Nanobody design against a Brevibacterium antitoxin

The target is an antitoxin from Brevibacterium, possibly a single domain of it: MTGSDSSRDDYSAGRRRSRRNSPNFDRENIREELARILQRAQAVASTPRDDFVAGAPSYDVASMVIIRLASLTERAEFAPWLDELTPMEVTAIRATRNIAAHAGYTAVNNEVFWNAVTVRVPEIIGRLLKH

The starting binder is a nanobody: EVQLVESGGGLVQAGGSLRLFCAASGFTLSNDFIAWLRQAPGKRREWVALIANDGNTDYADSVKDRFTISRDNAKNTVSLQMNSLKPEDTAIYFCARFLGLEFTLWGQGTQVTVSS

Co-folded model of the target and the binder:
């Protein structure tokens, strides 16, 4: 028996199957993704605004923030959170991801994109995490 | 002074066609993304089509293959060609400037009514 206390939990085969189907597991997975998206948006906000141009690392992170948030809103397990967003917010999030998938974020006005990622995304995620 | 104005709405029989126009004044569309959205009675406003400044387009599944969005930068307009119209397409149609996560400018809308 190689017993650290944490390895004991992993050995229980029945708990693995239950965890895959648990609503609490889905809820925590969603909340963890929201927290990771928020952390990346805050990291962009900590970089100089003047450095925020296409090709910069902070711009690439901002692009991933939008893509991940849009994909999250489309997961079935995210449905309980959709009422925390306005219809316009959901539309805007998904449309921005669709534009990025086709045109790239270099086609978006940099000042608007900066504000979306550093102000709007944290505001939106703050509401979602209180749910 | 900065505005979008929709035109071209009206009454049309099912199976017919309409072309909507969205004219921009006070700014140039060349750096902006334009979307068409619609709102049917008692429904939430929904996205229909969008066009990026580089000409790339995307459509809601419900209108794909029937609607075509296009932009004329020389006339500073965006249009929506709507073919094979169905009663379900009845709505107020809005064009909107979309930048990042925000719809930053809206037109007043134009009514499209499709009779069966």
């Amino acid at each position: 028996m190689t017993g650290s206390d944490s390895s004991r939990d992993d050995y229980s085969a029945g708990r693995r199957r239950s965890r895959r189907n648990s609503p609490n597991f889905d809820r925590e997975n969603i909340r963890e993704e929201l927290a990771r998206i928020l952390q990346r948006a805050q990291a962009v906000a900590s970089t100089p605004r003047d450095d925020f141009v296409a090709g910069a690392p902070s711009y690439d992170v901002a692009s991933m923030v939008i893509i991940r948030l849009a994909s999250l809103t489309e997961r079935a397990e995210f449905a309980p959170w959709l009422d925390e967003l306005t219809p316009m917010e959901v539309t805007a999030i998904r449309a921005t991801r669709n534009i990025a998938a086709h045109a790239g974020y270099t086609a978006v006005n940099n000042e608007v994109f900066w504000n979306a990622v550093t102000v709007r995304v944290p505001e939106i995620i703050g509401r979602l995490l209180k749910h | 002074e900065v505005q979008l104005v929709e035109s071209g709405g009206g009454l049309v029989q099912a199976g017919g066609s309409l072309r909507l126009f969205c004219a921009a004044s006070g700014f140039t569309l060349s750096n902006d993304f334009i979307a068409w959205l619609r709102q049917a009675p008692g429904k939430r406003r929904e996205w229909v089509a969008l066009i990026a400044n580089d000409g790339n387009t995307d459509y809601a599944d419900s209108v794909k293959d029937r609607f075509t969005i296009s932009r004329d930068n020389a006339k500073n307009t965006v249009s929506l060609q709507m073919n094979s119209l169905k009663p379900e397409d009845t709505a107020i149609y809005f064009c909107a400037r979309f930048l990042g996560l925000e719809f930053t400018l809206w037109g007043q809308g134009t009514q499209v009514t499709v009779s069966s």

Residues are numbered sequentially along each chain, not by an antibody scheme. Every structure and binding outcome here is a computed prediction, not a measurement.

The nanobody starts against a largely helical surface. In CDR3, Phe98 covers target Ala92, Ala95, Thr96 and Ile99, Leu101 reaches target Ile66, Ile93 and Ala116, and Phe103 rests on target Thr91 and Ala92. CDR2 lies near target His102, while framework Arg45 and Trp106 meet target Met88. Each candidate is made from, and compared with, the template: the best design so far.

1. Problem: Is Asn31Phe + Asp54Leu predicted to bind more strongly or weakly than the template? Solution: Neither; it is about on par, and the template stays. In CDR1, position 31 trades a glancing contact with target Ala107 for one with target Asn109. In CDR2, position 54 leaves target Ala103, and Asp58 loses its hydrogen bond to target Asn98. Neither new greasy side chain finds a firm seat.

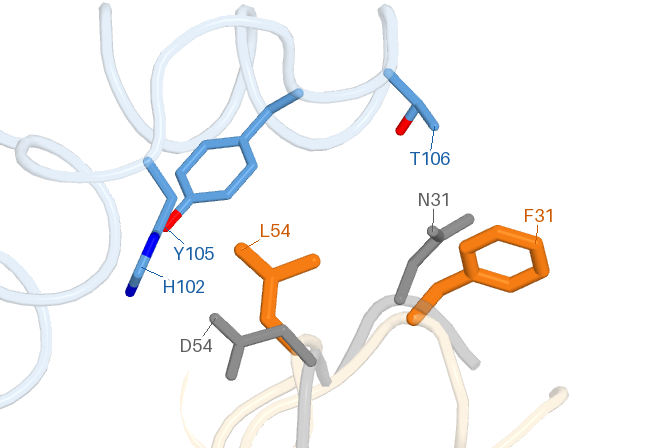
Asp54Leu + Asn31Phe near target His102, Tyr105 and Thr106, with the old binder laid onto the new pose, old side chains gray, new ones orange and target residues blue. These views use one predicted model apiece and draw its polar contacts as dashes; the text counts only contacts that most of the models share.

2. Problem: Does Leu50Phe + Leu99Ile + Gly100Pro improve predicted recognition of the target? Solution: Yes, and this becomes the template. Position 50 in CDR2 shifts from target Ala95 to target Ile99, while binder position 99 keeps target Val112. Pro100 settles against target Val108, where glycine only brushed nearby residues. Proline may also stiffen CDR3, but no mutation can be credited alone.

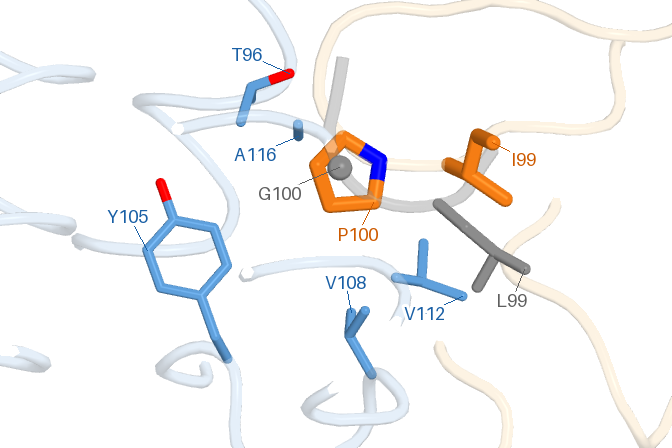
Gly100Pro + Leu99Ile beside target Thr96, Tyr105, Val108, Val112 and Ala116.

3. Problem: Is Asp54Glu + Glu102Ser expected to gain or lose affinity? Solution: Neither; predicted affinity is conserved, and the template stays. Position 54 grazes target Thr106 instead of Ala107, and position 102 in CDR3 still only skims target Ala92. Both seem too peripheral here for length or charge to matter much.

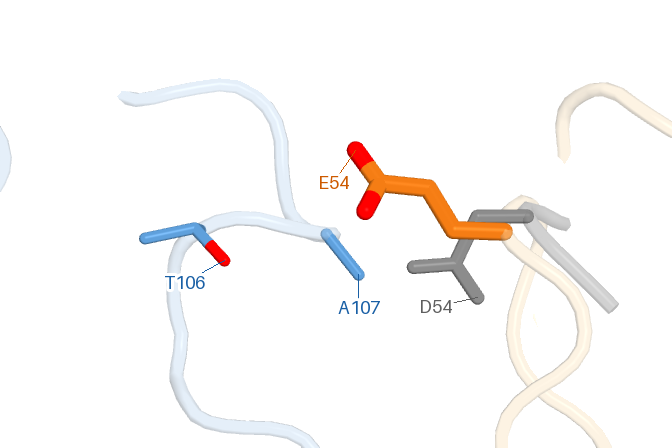
Asp54Glu beside target Thr106 and Ala107.

4. Problem: What does Asp54Tyr + Phe98Trp do to the modelled interaction? Solution: Nothing notable, so neither is kept. Tyr54 leans more fully on target Ala107, and binder Glu102 gains a salt bridge to target Arg120. Trp98 retains target Thr96 and Ile99 but gives up Ala92 and Ala95. The gains and losses may cancel.

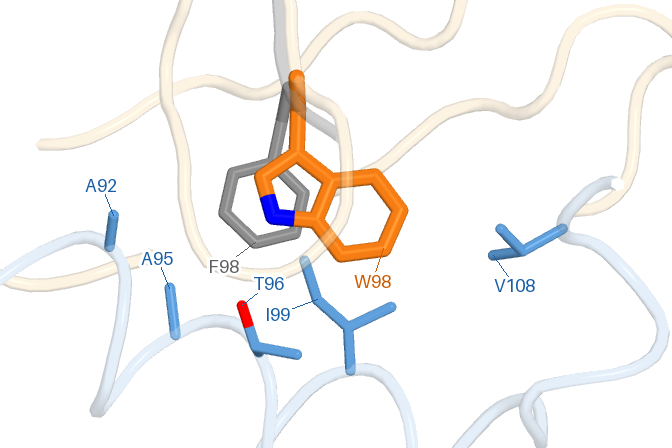
Phe98Trp among target Ala92, Ala95, Thr96, Ile99 and Val108.

5. Problem: Which way does Asn53Arg + Asp58Phe shift predicted affinity? Solution: Upward, and both CDR2 mutations enter the template. Arg53 gives up asparagine's hydrogen bond to the backbone of target Ala107 and only grazes that loop. Phe58 replaces a hydrogen bond to target His102 with contact across His102 and Ala103. An aromatic face plausibly suits this histidine and alanine patch, though its effect is not isolated.

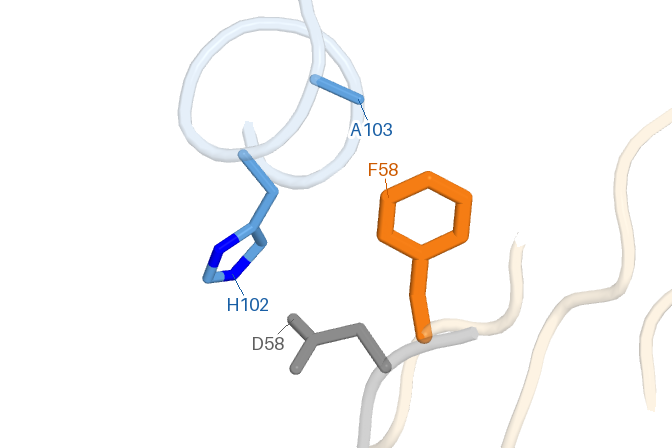
Asp58Phe beside target His102 and Ala103.

6. Problem: Is Ala52Tyr a stronger or weaker binder in the model? Solution: Neither, and the template stands. Where alanine in CDR2 hardly reaches target Ala107, tyrosine lies against Ala107 and Val108 and hydrogen-bonds to the backbone of target Ala107 and Asn109. The added contacts do not explain the level result.

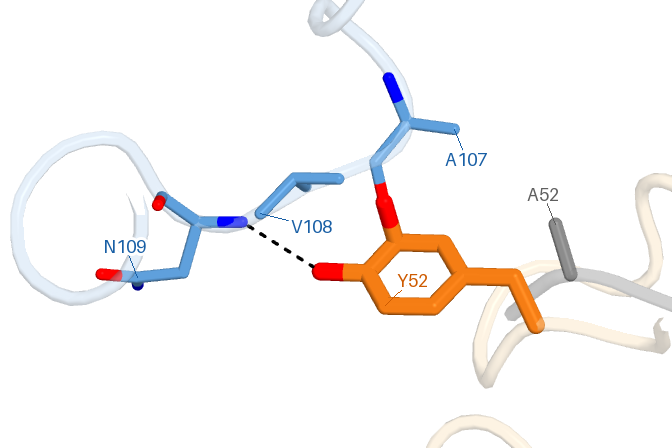
Ala52Tyr beside target Ala107, Val108 and Asn109.

7. Problem: Does Asp54Asn + Phe103Asn improve predicted recognition? Solution: No, it worsens greatly, and the candidate is dropped. In the template, Asp54 touches target Ala107 and Phe103 covers target Thr91 and Ala92; the candidate cannot be placed reliably at all. Since other candidates tolerate changes at 54, replacing the ring at 103 with a small polar group is the likelier cause.

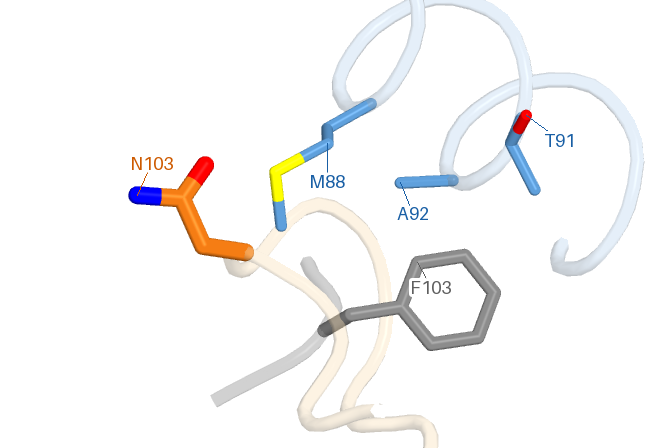
Phe103Asn with target Met88, Thr91 and Ala92.

8. Problem: Does Phe98Tyr gain or lose predicted affinity? Solution: It loses affinity in the model and is set aside. Tyrosine keeps phenylalanine's contacts with target Ala92, Ala95, Thr96 and Ile99, adding hydrogen bonds to Thr96 and the helix backbone. Those bonds may not repay the cost of stripping water from a hydroxyl, but the contacts alone do not account for the loss.

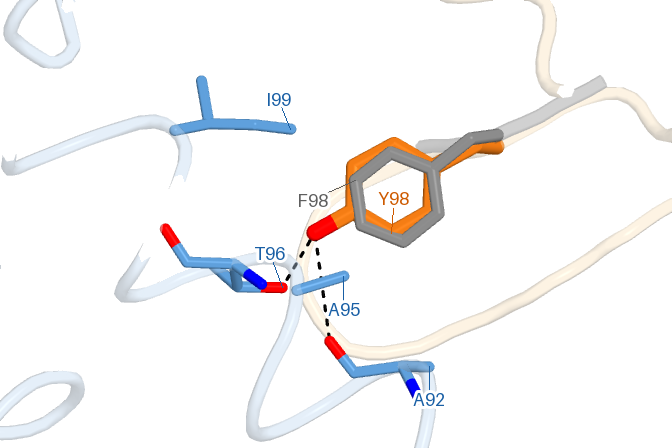
Phe98Tyr among target Ala92, Ala95, Thr96 and Ile99.

9. Problem: What does Arg53Leu + Phe98Trp do to the modelled interaction? Solution: It tightens it, giving a new template. Position 53 goes from grazing the target to no lasting contact. Trp98 leaves target Ala92 and Ala95, keeps Thr96 and Ile99, reaches Val108 and hydrogen-bonds to Thr96. Framework Trp47 also gains target Ile99 and His102. The larger ring may bridge helix and loop, but candidate 4 contains it without a gain, so its setting or partner mutation probably matters.

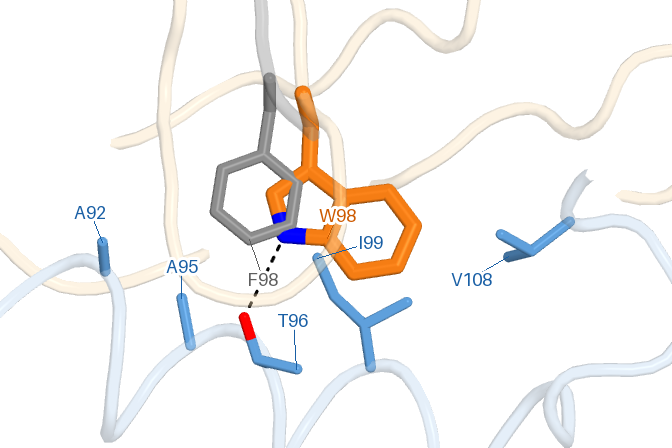
Phe98Trp with target Ala92, Ala95, Thr96, Ile99 and Val108.

10. Problem: Which way does Leu101Met + Phe103Leu move predicted affinity? Solution: Downward, so the template stays. Met101 keeps target Ile66, Ile93 and Thr96, trading Ala116 for Leu69, Arg120 and Val121. Leu103 keeps target Thr91 and Ala92 but exchanges Ala95 for Met88. Binder Tyr59 also loses its backbone hydrogen bond to target His102. Methionine's flexibility or the missing ring could be responsible.

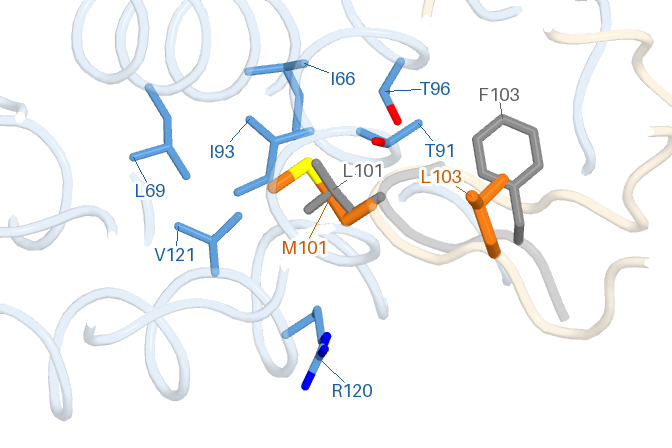
Leu101Met + Phe103Leu among target Ile66, Leu69, Thr91, Ile93, Thr96, Arg120 and Val121.

11. Problem: Is Phe50Leu predicted to bind more strongly or weakly? Solution: Much more strongly, and it becomes the template. The restored leucine keeps target Ile99 and gives up Ala103, so added contact is not the explanation. A smaller side chain may fit better now that Phe58 and Trp98 occupy the same patch. This also hints that candidate 2 owes its gain to its CDR3 mutations.

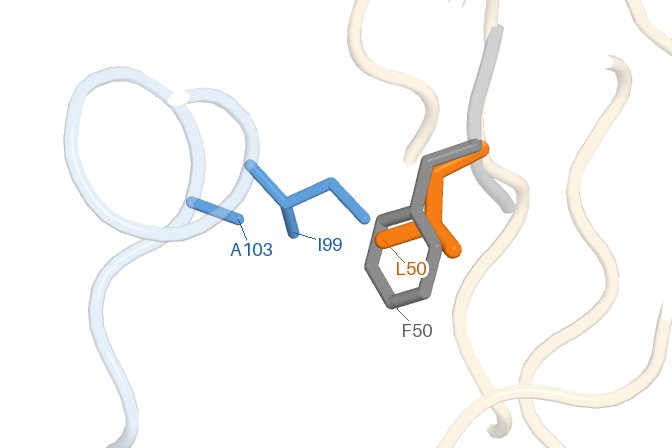
Phe50Leu beside target Ile99 and Ala103.

12. Problem: Does Phe103Met improve modelled recognition? Solution: No, it worsens sharply, and Phe103 stays. Methionine keeps target Ala92 but trades Thr91 and Ala95 for Met88. Elsewhere, Tyr59 loses its bond to target His102 and Pro100 leaves target Tyr105. This lone mutation suggests that greasiness is not enough: the small residues of this helix face seem to suit a flat, rigid ring.

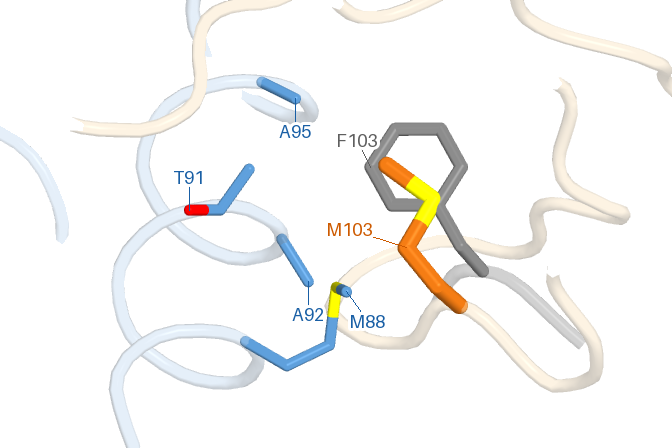
Phe103Met beside target Met88, Thr91, Ala92 and Ala95.

13. Problem: Is Ile99Val + Phe103Leu expected to gain or lose affinity? Solution: Predicted affinity falls steeply, and both are discarded. Val99 still meets target Val112, while Leu103 holds target Thr91 and Ala92 but misses Ala95. The result fits a need for the ring at 103, though shortening binder residue 99 may add to the loss.

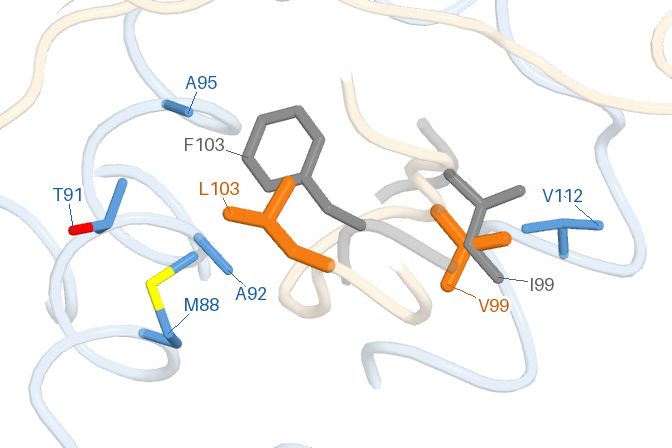
Phe103Leu + Ile99Val with target Met88, Thr91, Ala92, Ala95 and Val112.

14. Problem: What does Tyr59Asn do to the predicted interaction? Solution: Nothing notable, and the template holds. This CDR2 residue hydrogen-bonds to target His102 through its backbone both before and after, which probably explains why the side chain can change.

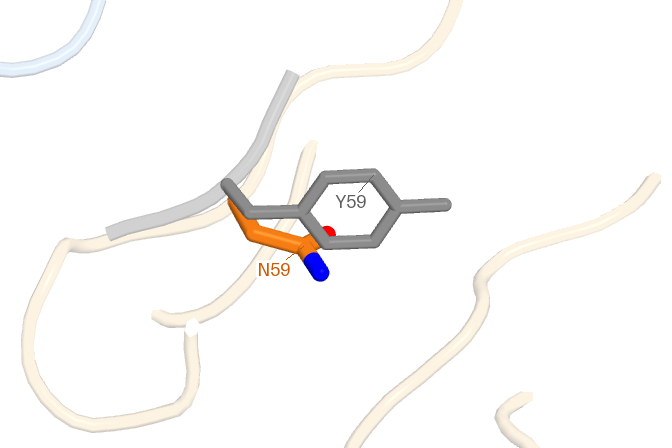
Tyr59Asn, with no target residue close enough to be drawn.

15. Problem: Which way does Tyr59Leu + Glu102Asp shift predicted affinity? Solution: Neither way, so the template is unchanged. Leu59 preserves the backbone bond to target His102. Position 102, which skimmed target Ala92 and Thr96, now skims only Ala92. Neither side chain appears to contribute much.

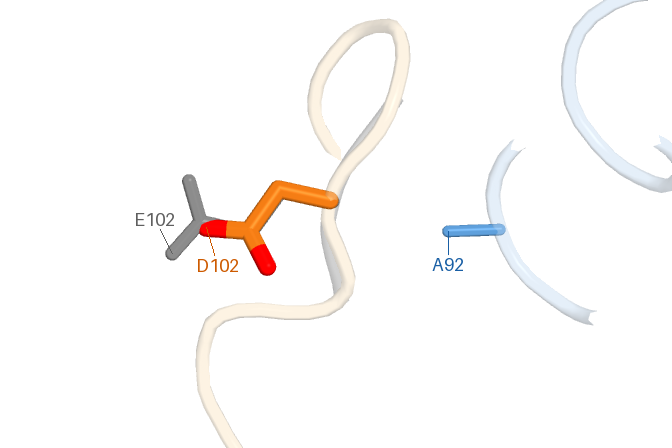
Glu102Asp beside target Ala92.

The best design is candidate 11, which carries Asn53Leu + Asp58Phe + Phe98Trp + Leu99Ile + Gly100Pro relative to the start. It is predicted to bind far better than the starting nanobody, with a confidently modelled interface.

Its sequence is: EVQLVESGGGLVQAGGSLRLFCAASGFTLSNDFIAWLRQAPGKRREWVALIALDGNTFYADSVKDRFTISRDNAKNTVSLQMNSLKPEDTAIYFCARWIPLEFTLWGQGTQVTVSS

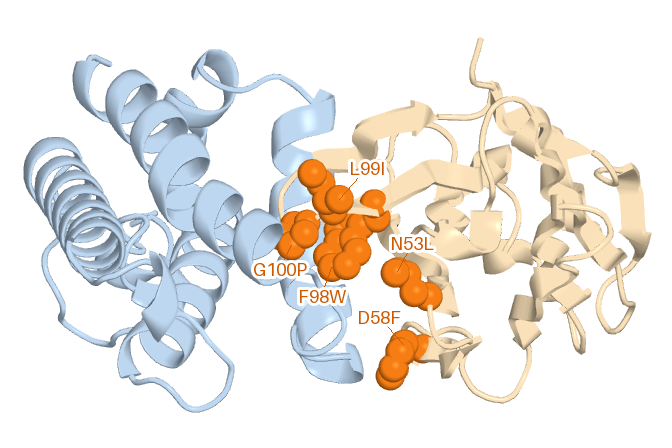
The whole final complex, with the target pale blue, the binder pale orange and side chains that differ from the start as orange spheres.

For this target, the predictions favor a mostly hydrophobic CDR3 with well-fitted shapes. Phe103 over target Thr91, Ala92 and Ala95 is the clearest preference, since every candidate replacing it fares worse. The best design also sets Trp98 against target Thr96, Ile99 and Val108, Leu101 against target Ile66, Ile93 and Ala116, Ile99 against target Val112, and Pro100 against target Tyr105 and Val108, although none of these is tested alone. In CDR2, the predictions favor leucine at 50 against target Ile99, alongside aromatic Phe58 over target His102 and Ala103. Framework Trp47, Arg45 and Trp106 extend the contact along the target helix.

The predictions argue against losing the ring at 103, placing tyrosine at 98, or keeping phenylalanine at 50 once 58 and 98 are bulky. The changes tried at 31, 52, 54, 59 and 102 bring no predicted gain, even when they add hydrogen bonds.